A methionine in a loop of the target, a DUF5666 domain-containing protein, lay at the centre of the site, with several side chains of a nanobody binder gathered around it. All structures and binding outcomes described here were computed rather than measured.

Target sequence: MRKLFFIAVLFIFVVCEDEEEPLEEPLCNIKATLEDYSDLDGCGFVIMLKDSTILEIGDYDEEPDFSFRDGMAVNISYEQMESIATICMVGPIVRITCMEKNGNDG

Starting nanobody: QLQLVESGGGLVQAGGSLRLSCTASGSYTAMGWFRQGPGKEREFVASIRVSSGRTYYADSVKGRFTISRDNAKNTLYLQMNSLKSEDTAVYYCAAVAEGSPSYYLDHWGKGTRVTVSS

Predicted complex (target, then binder):
């Protein structure tokens, strides 16, 4: 009886899969496009979402290690920055919590 | 010194229209509208650039709101159509003063209240 207790139960554990990954949860899952708004005062590259929402970049948790190009596809995650308004004035201002190139950059 | 004065707020039924005005007392390079609803953070609504005439809108108001300017009167307008209860907010005019070195908007009106009733 009691001996069997254990097996499995116990542990299928986080198994195999997991110890490393909680990191692999989809952090950067919002599809977007970088657009160069440098012709507007106070603007640089901005982010265009699929629904045509424009986000101004106010900060990064970690700056991307790649150069931006107009029209570049990216995957992002972000948080809105509170009570900030800049002279750019084209959309909400966000802190980018993750940004990666989208493999379909062509 | 750039000063901004809003007017035109009021009570309106859902589906109705209202036009806000913002008169500036100085020179600016861009102007825009922001709003703050009850218990919410201030959010961007619309803006217009002086030199190009380009306009920008938050997605929540595209197709319903129109920003425009009267250069002779130094006045910015926000025409609000098809109003919804979620448009209830204090609406602020903000501007970039000509020659301003600031990256952040530091010229704001006192706001005008819009209430959209069901």
């Amino acid at each position: 009886m009691r001996k069997l207790f254990f097996i499995a139960v116990l542990f299928i554990f986080v198994v195999c899969e997991d110890e490393e990954e909680p990191l692999e949860e989809p952090l950067c899952n919002i599809k977007a496009t970088l657009e160069d708004y440098s012709d507007l005062d106070g603007c640089g590259f901005v982010i265009m979402l699929k629904d045509s929402t424009i986000l101004e970049i106010g900060d990064y948790d970690e700056e991307p290690d790649f150069s931006f190009r107009d029209g570049m596809a990216v995957n992002i995650s972000y948080e809105q920055m509170e009570s900030i308004a800049t002279i750019c004035m084209v959309g909400p201002i966000v802190r980018i919590t993750c940004m990666e190139k989208n493999g379909n950059d062509g | 010194q750039l000063q901004l004065v809003e007017s035109g707020g009021g009570l309106v039924q859902a589906g109705g229209s209202l036009r806000l005005s913002c008169t500036a007392s100085g020179s600016y390079t861009a102007m825009g509208w922001f709003r703050q609803g009850p218990g919410k953070e201030r959010e961007f609504v619309a803006s217009i650039r002086v030199s190009s005439g380009r306009t920008y809108y938050a997605d929540s108001v595209k197709g319903r709101f129109t920003i425009s300017r009267d250069n002779a009167k130094n006045t910015l307008y926000l025409q609000m159509n098809s109003l919804k209860s979620e448009d209830t907010a204090v609406y602020y005019c903000a501007a970039v003063a000509e020659g301003s070195p600031s990256y952040y908007l530091d010229h704001w009106g006192k706001g005008t209240r819009v209430t959209v009733s069901s």

Residues are numbered sequentially along each chain, not by an antibody scheme. Target Met89 was met by binder Phe34, Phe44, Ser47 and Leu105. Earlier in the same loop, target Ala85 and Ile87 formed backbone hydrogen bonds with binder Leu105 and Tyr103, respectively. The starting nanobody served as the parent sequence until a variant improved on it.

The first step, binder tyrosine 56 to methionine, was predicted to hurt binding. The tyrosine had rested on target Leu40 and Val90, whereas the variant could not be placed reliably. A flexible chain may have been a poor replacement for a flat ring.

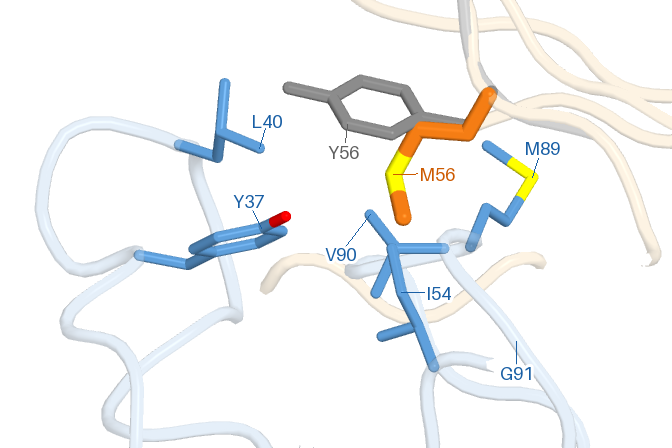
Tyrosine 56 to methionine, overlaid on the parent pose near target Leu40 and Val90, with the old side chain gray, the new one orange and target residues blue. These views use one predicted model apiece and draw its polar contacts as dashes; some don't hold up in repeat predictions, and the text doesn't count them.

The glycine 32 to glutamate variant was predicted to bind less strongly than the parent sequence. The glycine had only grazed target Met89, and the variant gave no dependable pose. Bulk and charge were both plausible liabilities beside that nonpolar side chain.

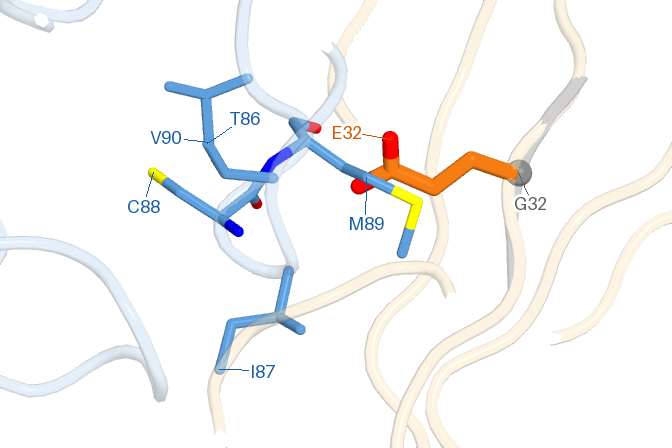
Glycine 32 to glutamate, overlaid on the parent pose near target Ile87 and Met89.

With threonine 29 to glutamate, the modelled complex seemed more loosely bound. The threonine had lightly touched target Asp41, so repulsion between carboxylates was a possible cause, though no reliable pose was available to show it.

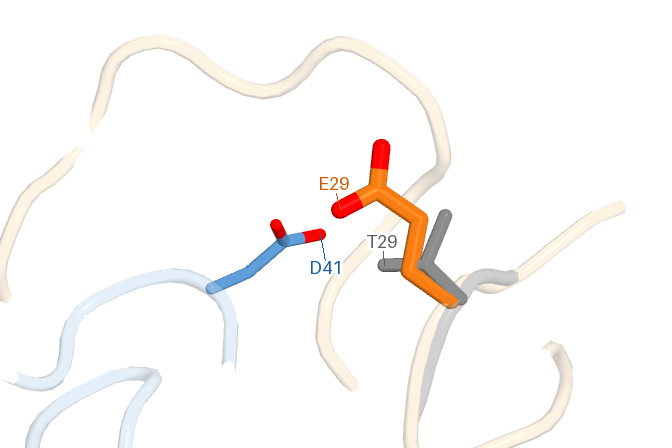
Threonine 29 to glutamate, overlaid on the parent pose near target Asp41.

Changing glycine 32 to methionine brought a predicted loss in binding and left the nanobody's placement uncertain. Since methionine is neutral, charge alone could not explain this position's sensitivity, and a shortage of room beside target Met89 seemed likelier.

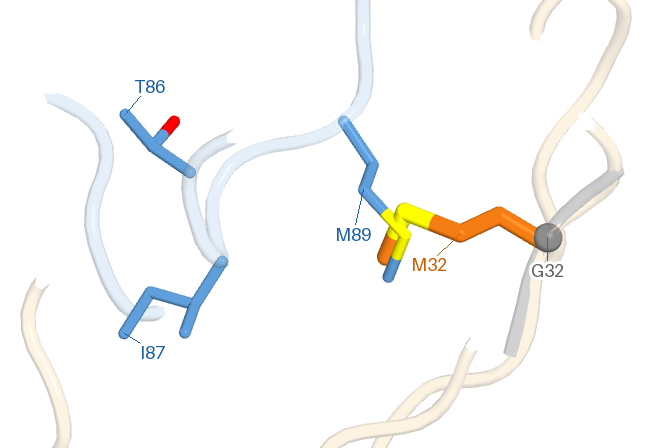
Glycine 32 to methionine, overlaid on the parent pose near target Ile87 and Met89.

The substitution of tyrosine 56 to alanine seemed to hurt computed binding. No convincing pose emerged, and a methyl group presumably could not cover target Leu40 and Val90 as the ring had.

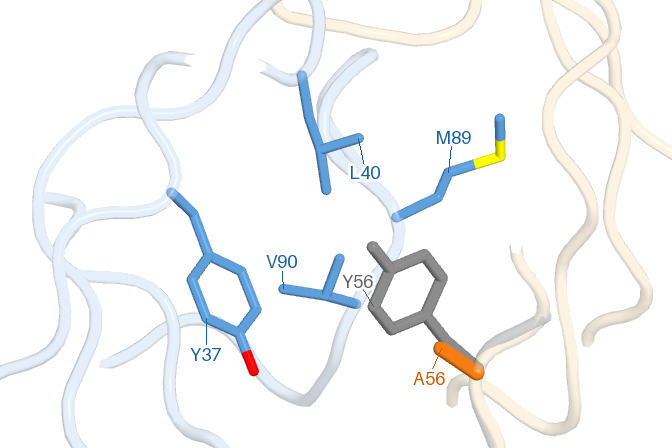
Tyrosine 56 to alanine, overlaid on the parent pose near target Leu40 and Val90.

The tyrosine 56 to phenylalanine variant was predicted to bind more strongly, and it became the parent sequence. The ring kept its contacts with target Leu40 and Val90 and also reached Ile54, although binder Tyr104 lost contact with target Ile84. Dropping the hydroxyl while keeping the ring probably suited this hydrophobic patch.

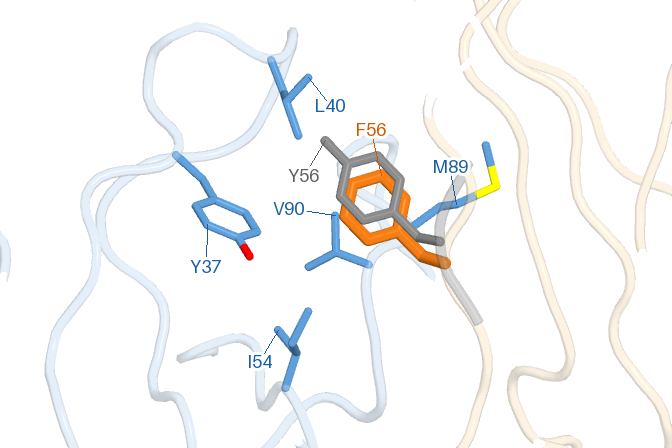
Tyrosine 56 to phenylalanine, with target Leu40, Ile54 and Val90.

With arginine 49 to lysine, the modelled complex seemed about as tightly bound, and arginine was retained. Lysine gave up the packing against target Leu40 and Cys88 but preserved the hydrogen bonds to the backbone of Ile87 and Cys88. Those bonds may have been the more important part of the interaction.

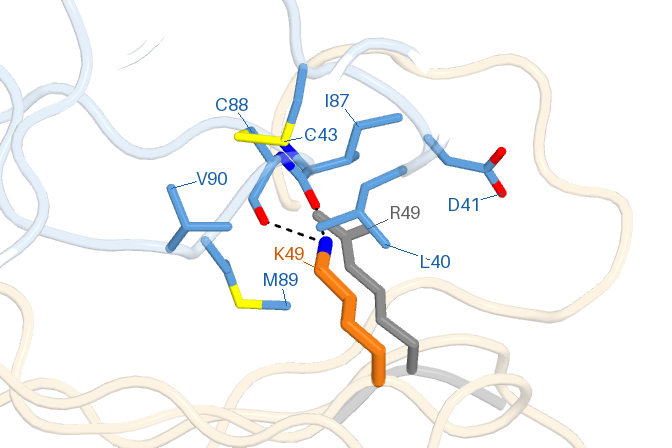
Arginine 49 to lysine, with target Leu40, Ile87 and Cys88.

The predicted consequence of phenylalanine 56 to isoleucine was a large loss in binding. Where the ring had lain against target Leu40, Ile54 and Val90, no trustworthy arrangement remained. Hydrophobicity was apparently insufficient without the reach and flat face of a ring.

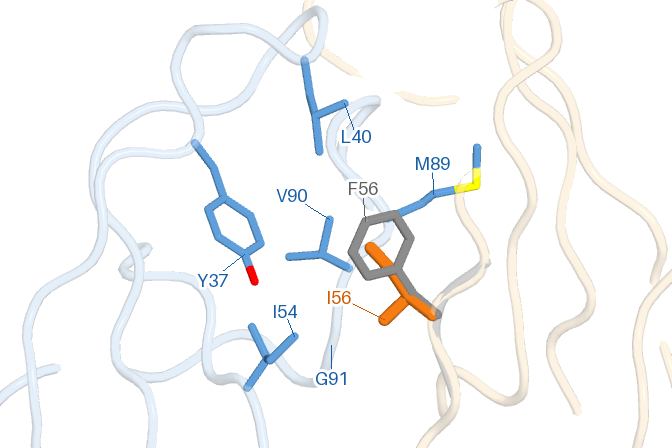
Phenylalanine 56 to isoleucine, overlaid on the parent pose near target Leu40, Ile54 and Val90.

Changing glycine 32 to tryptophan was predicted to hurt binding severely. The glancing contact with target Met89 gave way to an uncertain pose, as might be expected if the indole took up space needed by the target loop.

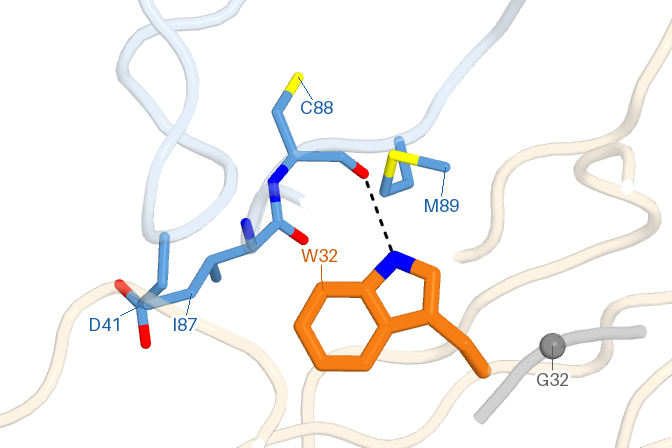
Glycine 32 to tryptophan, with target Asp41, Ile87, Cys88 and Met89.

The tyrosine 103 to glutamine variant was expected to bind about as strongly as the parent sequence and was not kept. Packing against target Thr86 disappeared, while the backbone hydrogen bond with target Ile87 survived. This suggested that the main chain mattered more here than the ring.

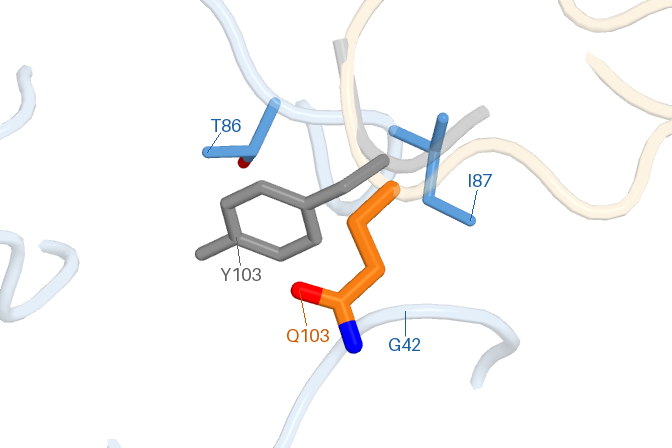
Tyrosine 103 to glutamine, with target Gly42, Thr86 and Ile87.

With tyrosine 103 to isoleucine, the computed complex again seemed about as tightly bound, and the parent sequence stood. The bond to target Ile87 persisted without the Thr86 contact. Elsewhere, binder Tyr104 regained target Ile84, binder Phe56 lost target Ile54, and binder Glu41 lost a hydrogen bond to target Ser83.

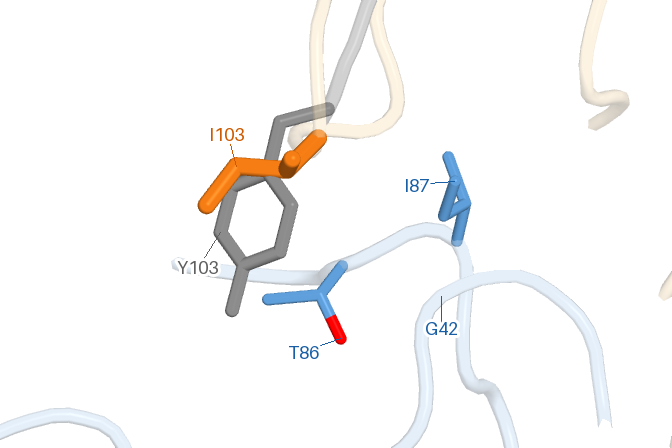
Tyrosine 103 to isoleucine, with target Gly42, Thr86 and Ile87.

The step from methionine 31 to alanine gave a predicted gain in binding and was carried forward alongside Phe56. Old and new residues alike only brushed target Met89, so the contacts did not explain the improvement.

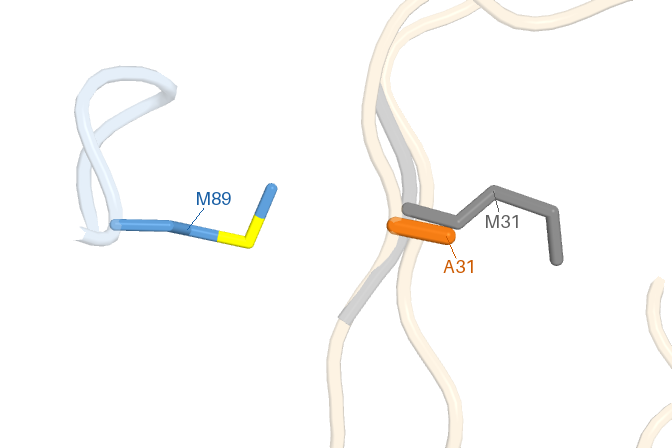
Methionine 31 to alanine, with target Met89.

The substitution of valine 96 to proline seemed to hurt modelled binding. Both residues sat against target Ile87, leaving no lost contact to blame. Proline restricts the backbone and lacks an amide hydrogen, either of which might have disturbed the binder locally.

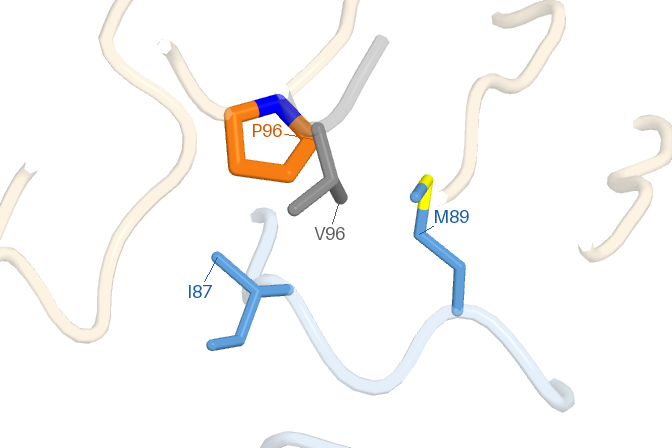
Valine 96 to proline, with target Ile87 and Met89.

The phenylalanine 56 to asparagine variant was predicted to bind far less strongly than the parent sequence. It could not be positioned with confidence, and a small polar amide was probably a poor partner for target Leu40, Ile54 and Val90, which the ring had covered.

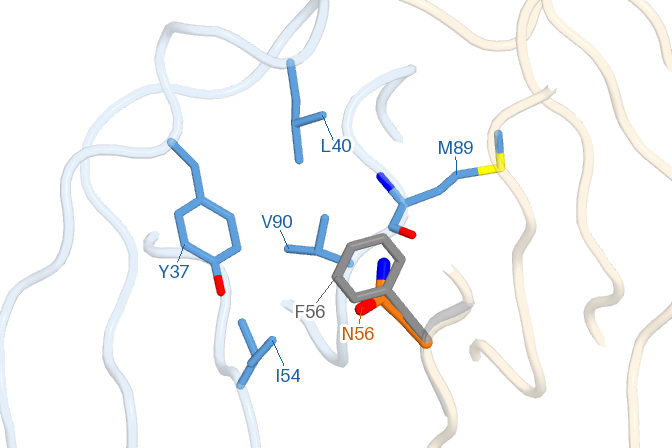
Phenylalanine 56 to asparagine, overlaid on the parent pose near target Leu40, Ile54 and Val90.

With tyrosine 103 to arginine, the modelled complex seemed more tightly bound, and the substitution joined the parent sequence. Like glutamine and isoleucine, arginine kept the backbone bond with target Ile87 and lost the packing against Thr86. The new contacts arose elsewhere: binder Arg49 bonded to the backbone of target Asp41, and binder Arg54 settled against target Leu40. These shifts may have helped, as may the added positive charge near an acidic target, although Arg103 itself formed no salt bridge.

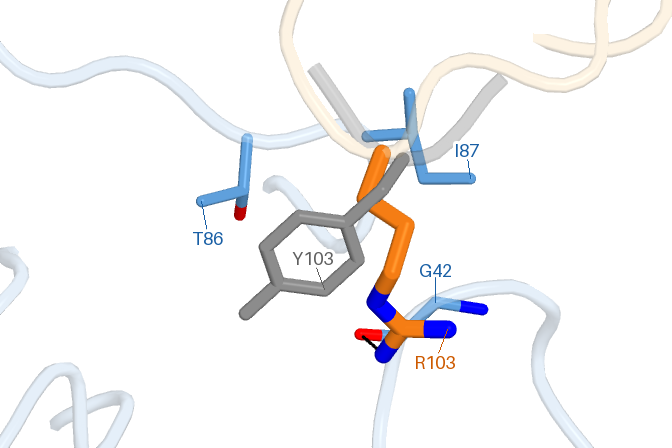
Tyrosine 103 to arginine, with target Gly42, Thr86 and Ile87.

In this new background, arginine 49 to lysine made no appreciable difference to predicted binding and was not adopted. Lysine kept the contact with target Leu40 and the bond to the Cys88 backbone, while exchanging the backbone of Asp41 for that of Ile87. Either long, positively charged donor seemed able to serve.

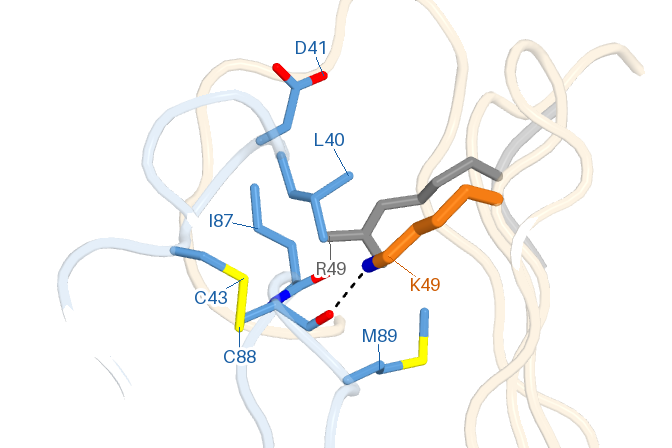
Arginine 49 to lysine, with target Leu40, Asp41, Ile87 and Cys88.

Changing glycine 32 to tyrosine was predicted to hurt binding greatly. Glycine had sat just within reach of target Met89, and the variant had no credible pose. Crowding was again the simplest inference, since it fitted acidic, aliphatic and aromatic replacements alike.

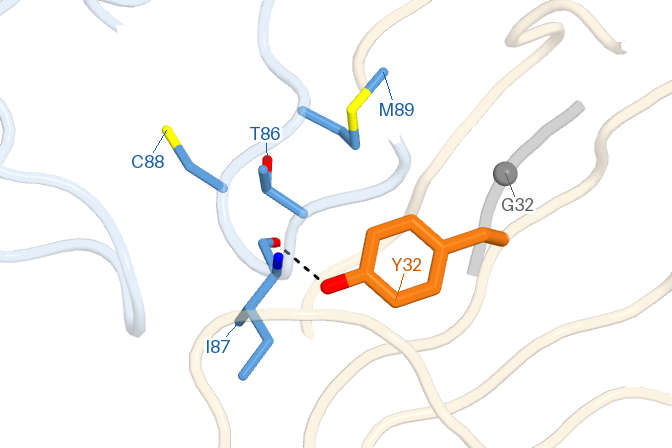
Glycine 32 to tyrosine, with target Thr86, Ile87, Cys88 and Met89.

The best design overall combined methionine 31 to alanine, tyrosine 56 to phenylalanine and tyrosine 103 to arginine. Its predicted binding was far better than that of the starting nanobody, and its interface was modelled with moderate confidence.

Final nanobody: QLQLVESGGGLVQAGGSLRLSCTASGSYTAAGWFRQGPGKEREFVASIRVSSGRTFYADSVKGRFTISRDNAKNTLYLQMNSLKSEDTAVYYCAAVAEGSPSRYLDHWGKGTRVTVSS

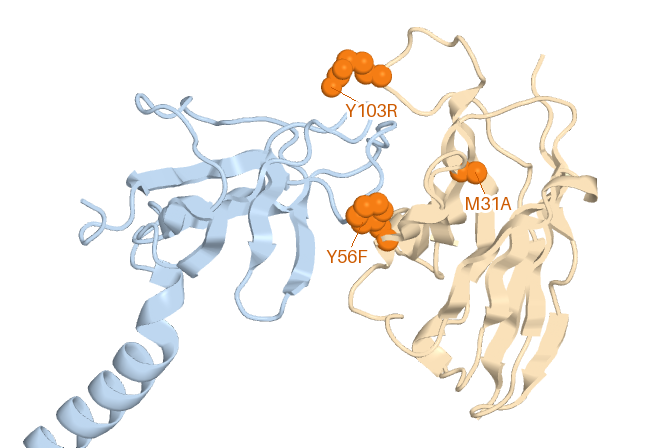
The whole final complex, with the target pale blue, the binder pale orange and the side chains that differ from the start as orange spheres.

The predictions favored a binder that surrounded the target loop from Ala85 to Gly91 with nonpolar side chains, here Phe34, Phe44, Val96, Leu105 and Trp108, together with Tyr104. Hydrogen bonds to that loop's backbone came from binder Ser47, from arginine or lysine at 49, and from the main chain at 103 and 105, while binder Arg54 formed a salt bridge with target Asp39. Of these positions, only 49, 96 and 103 were varied, so the roles of the others rested on modelled contacts alone.

At binder position 56, the predictions favored an aromatic ring against target Leu40 and Val90, with phenylalanine ahead of tyrosine. Beside target Met89 they preferred glycine at binder position 32 and alanine over methionine at 31, and at the tolerant position 103 arginine did best. They argued against nonaromatic residues at 56, added bulk at 32, proline at 96, and glutamate at 29 near target Asp41.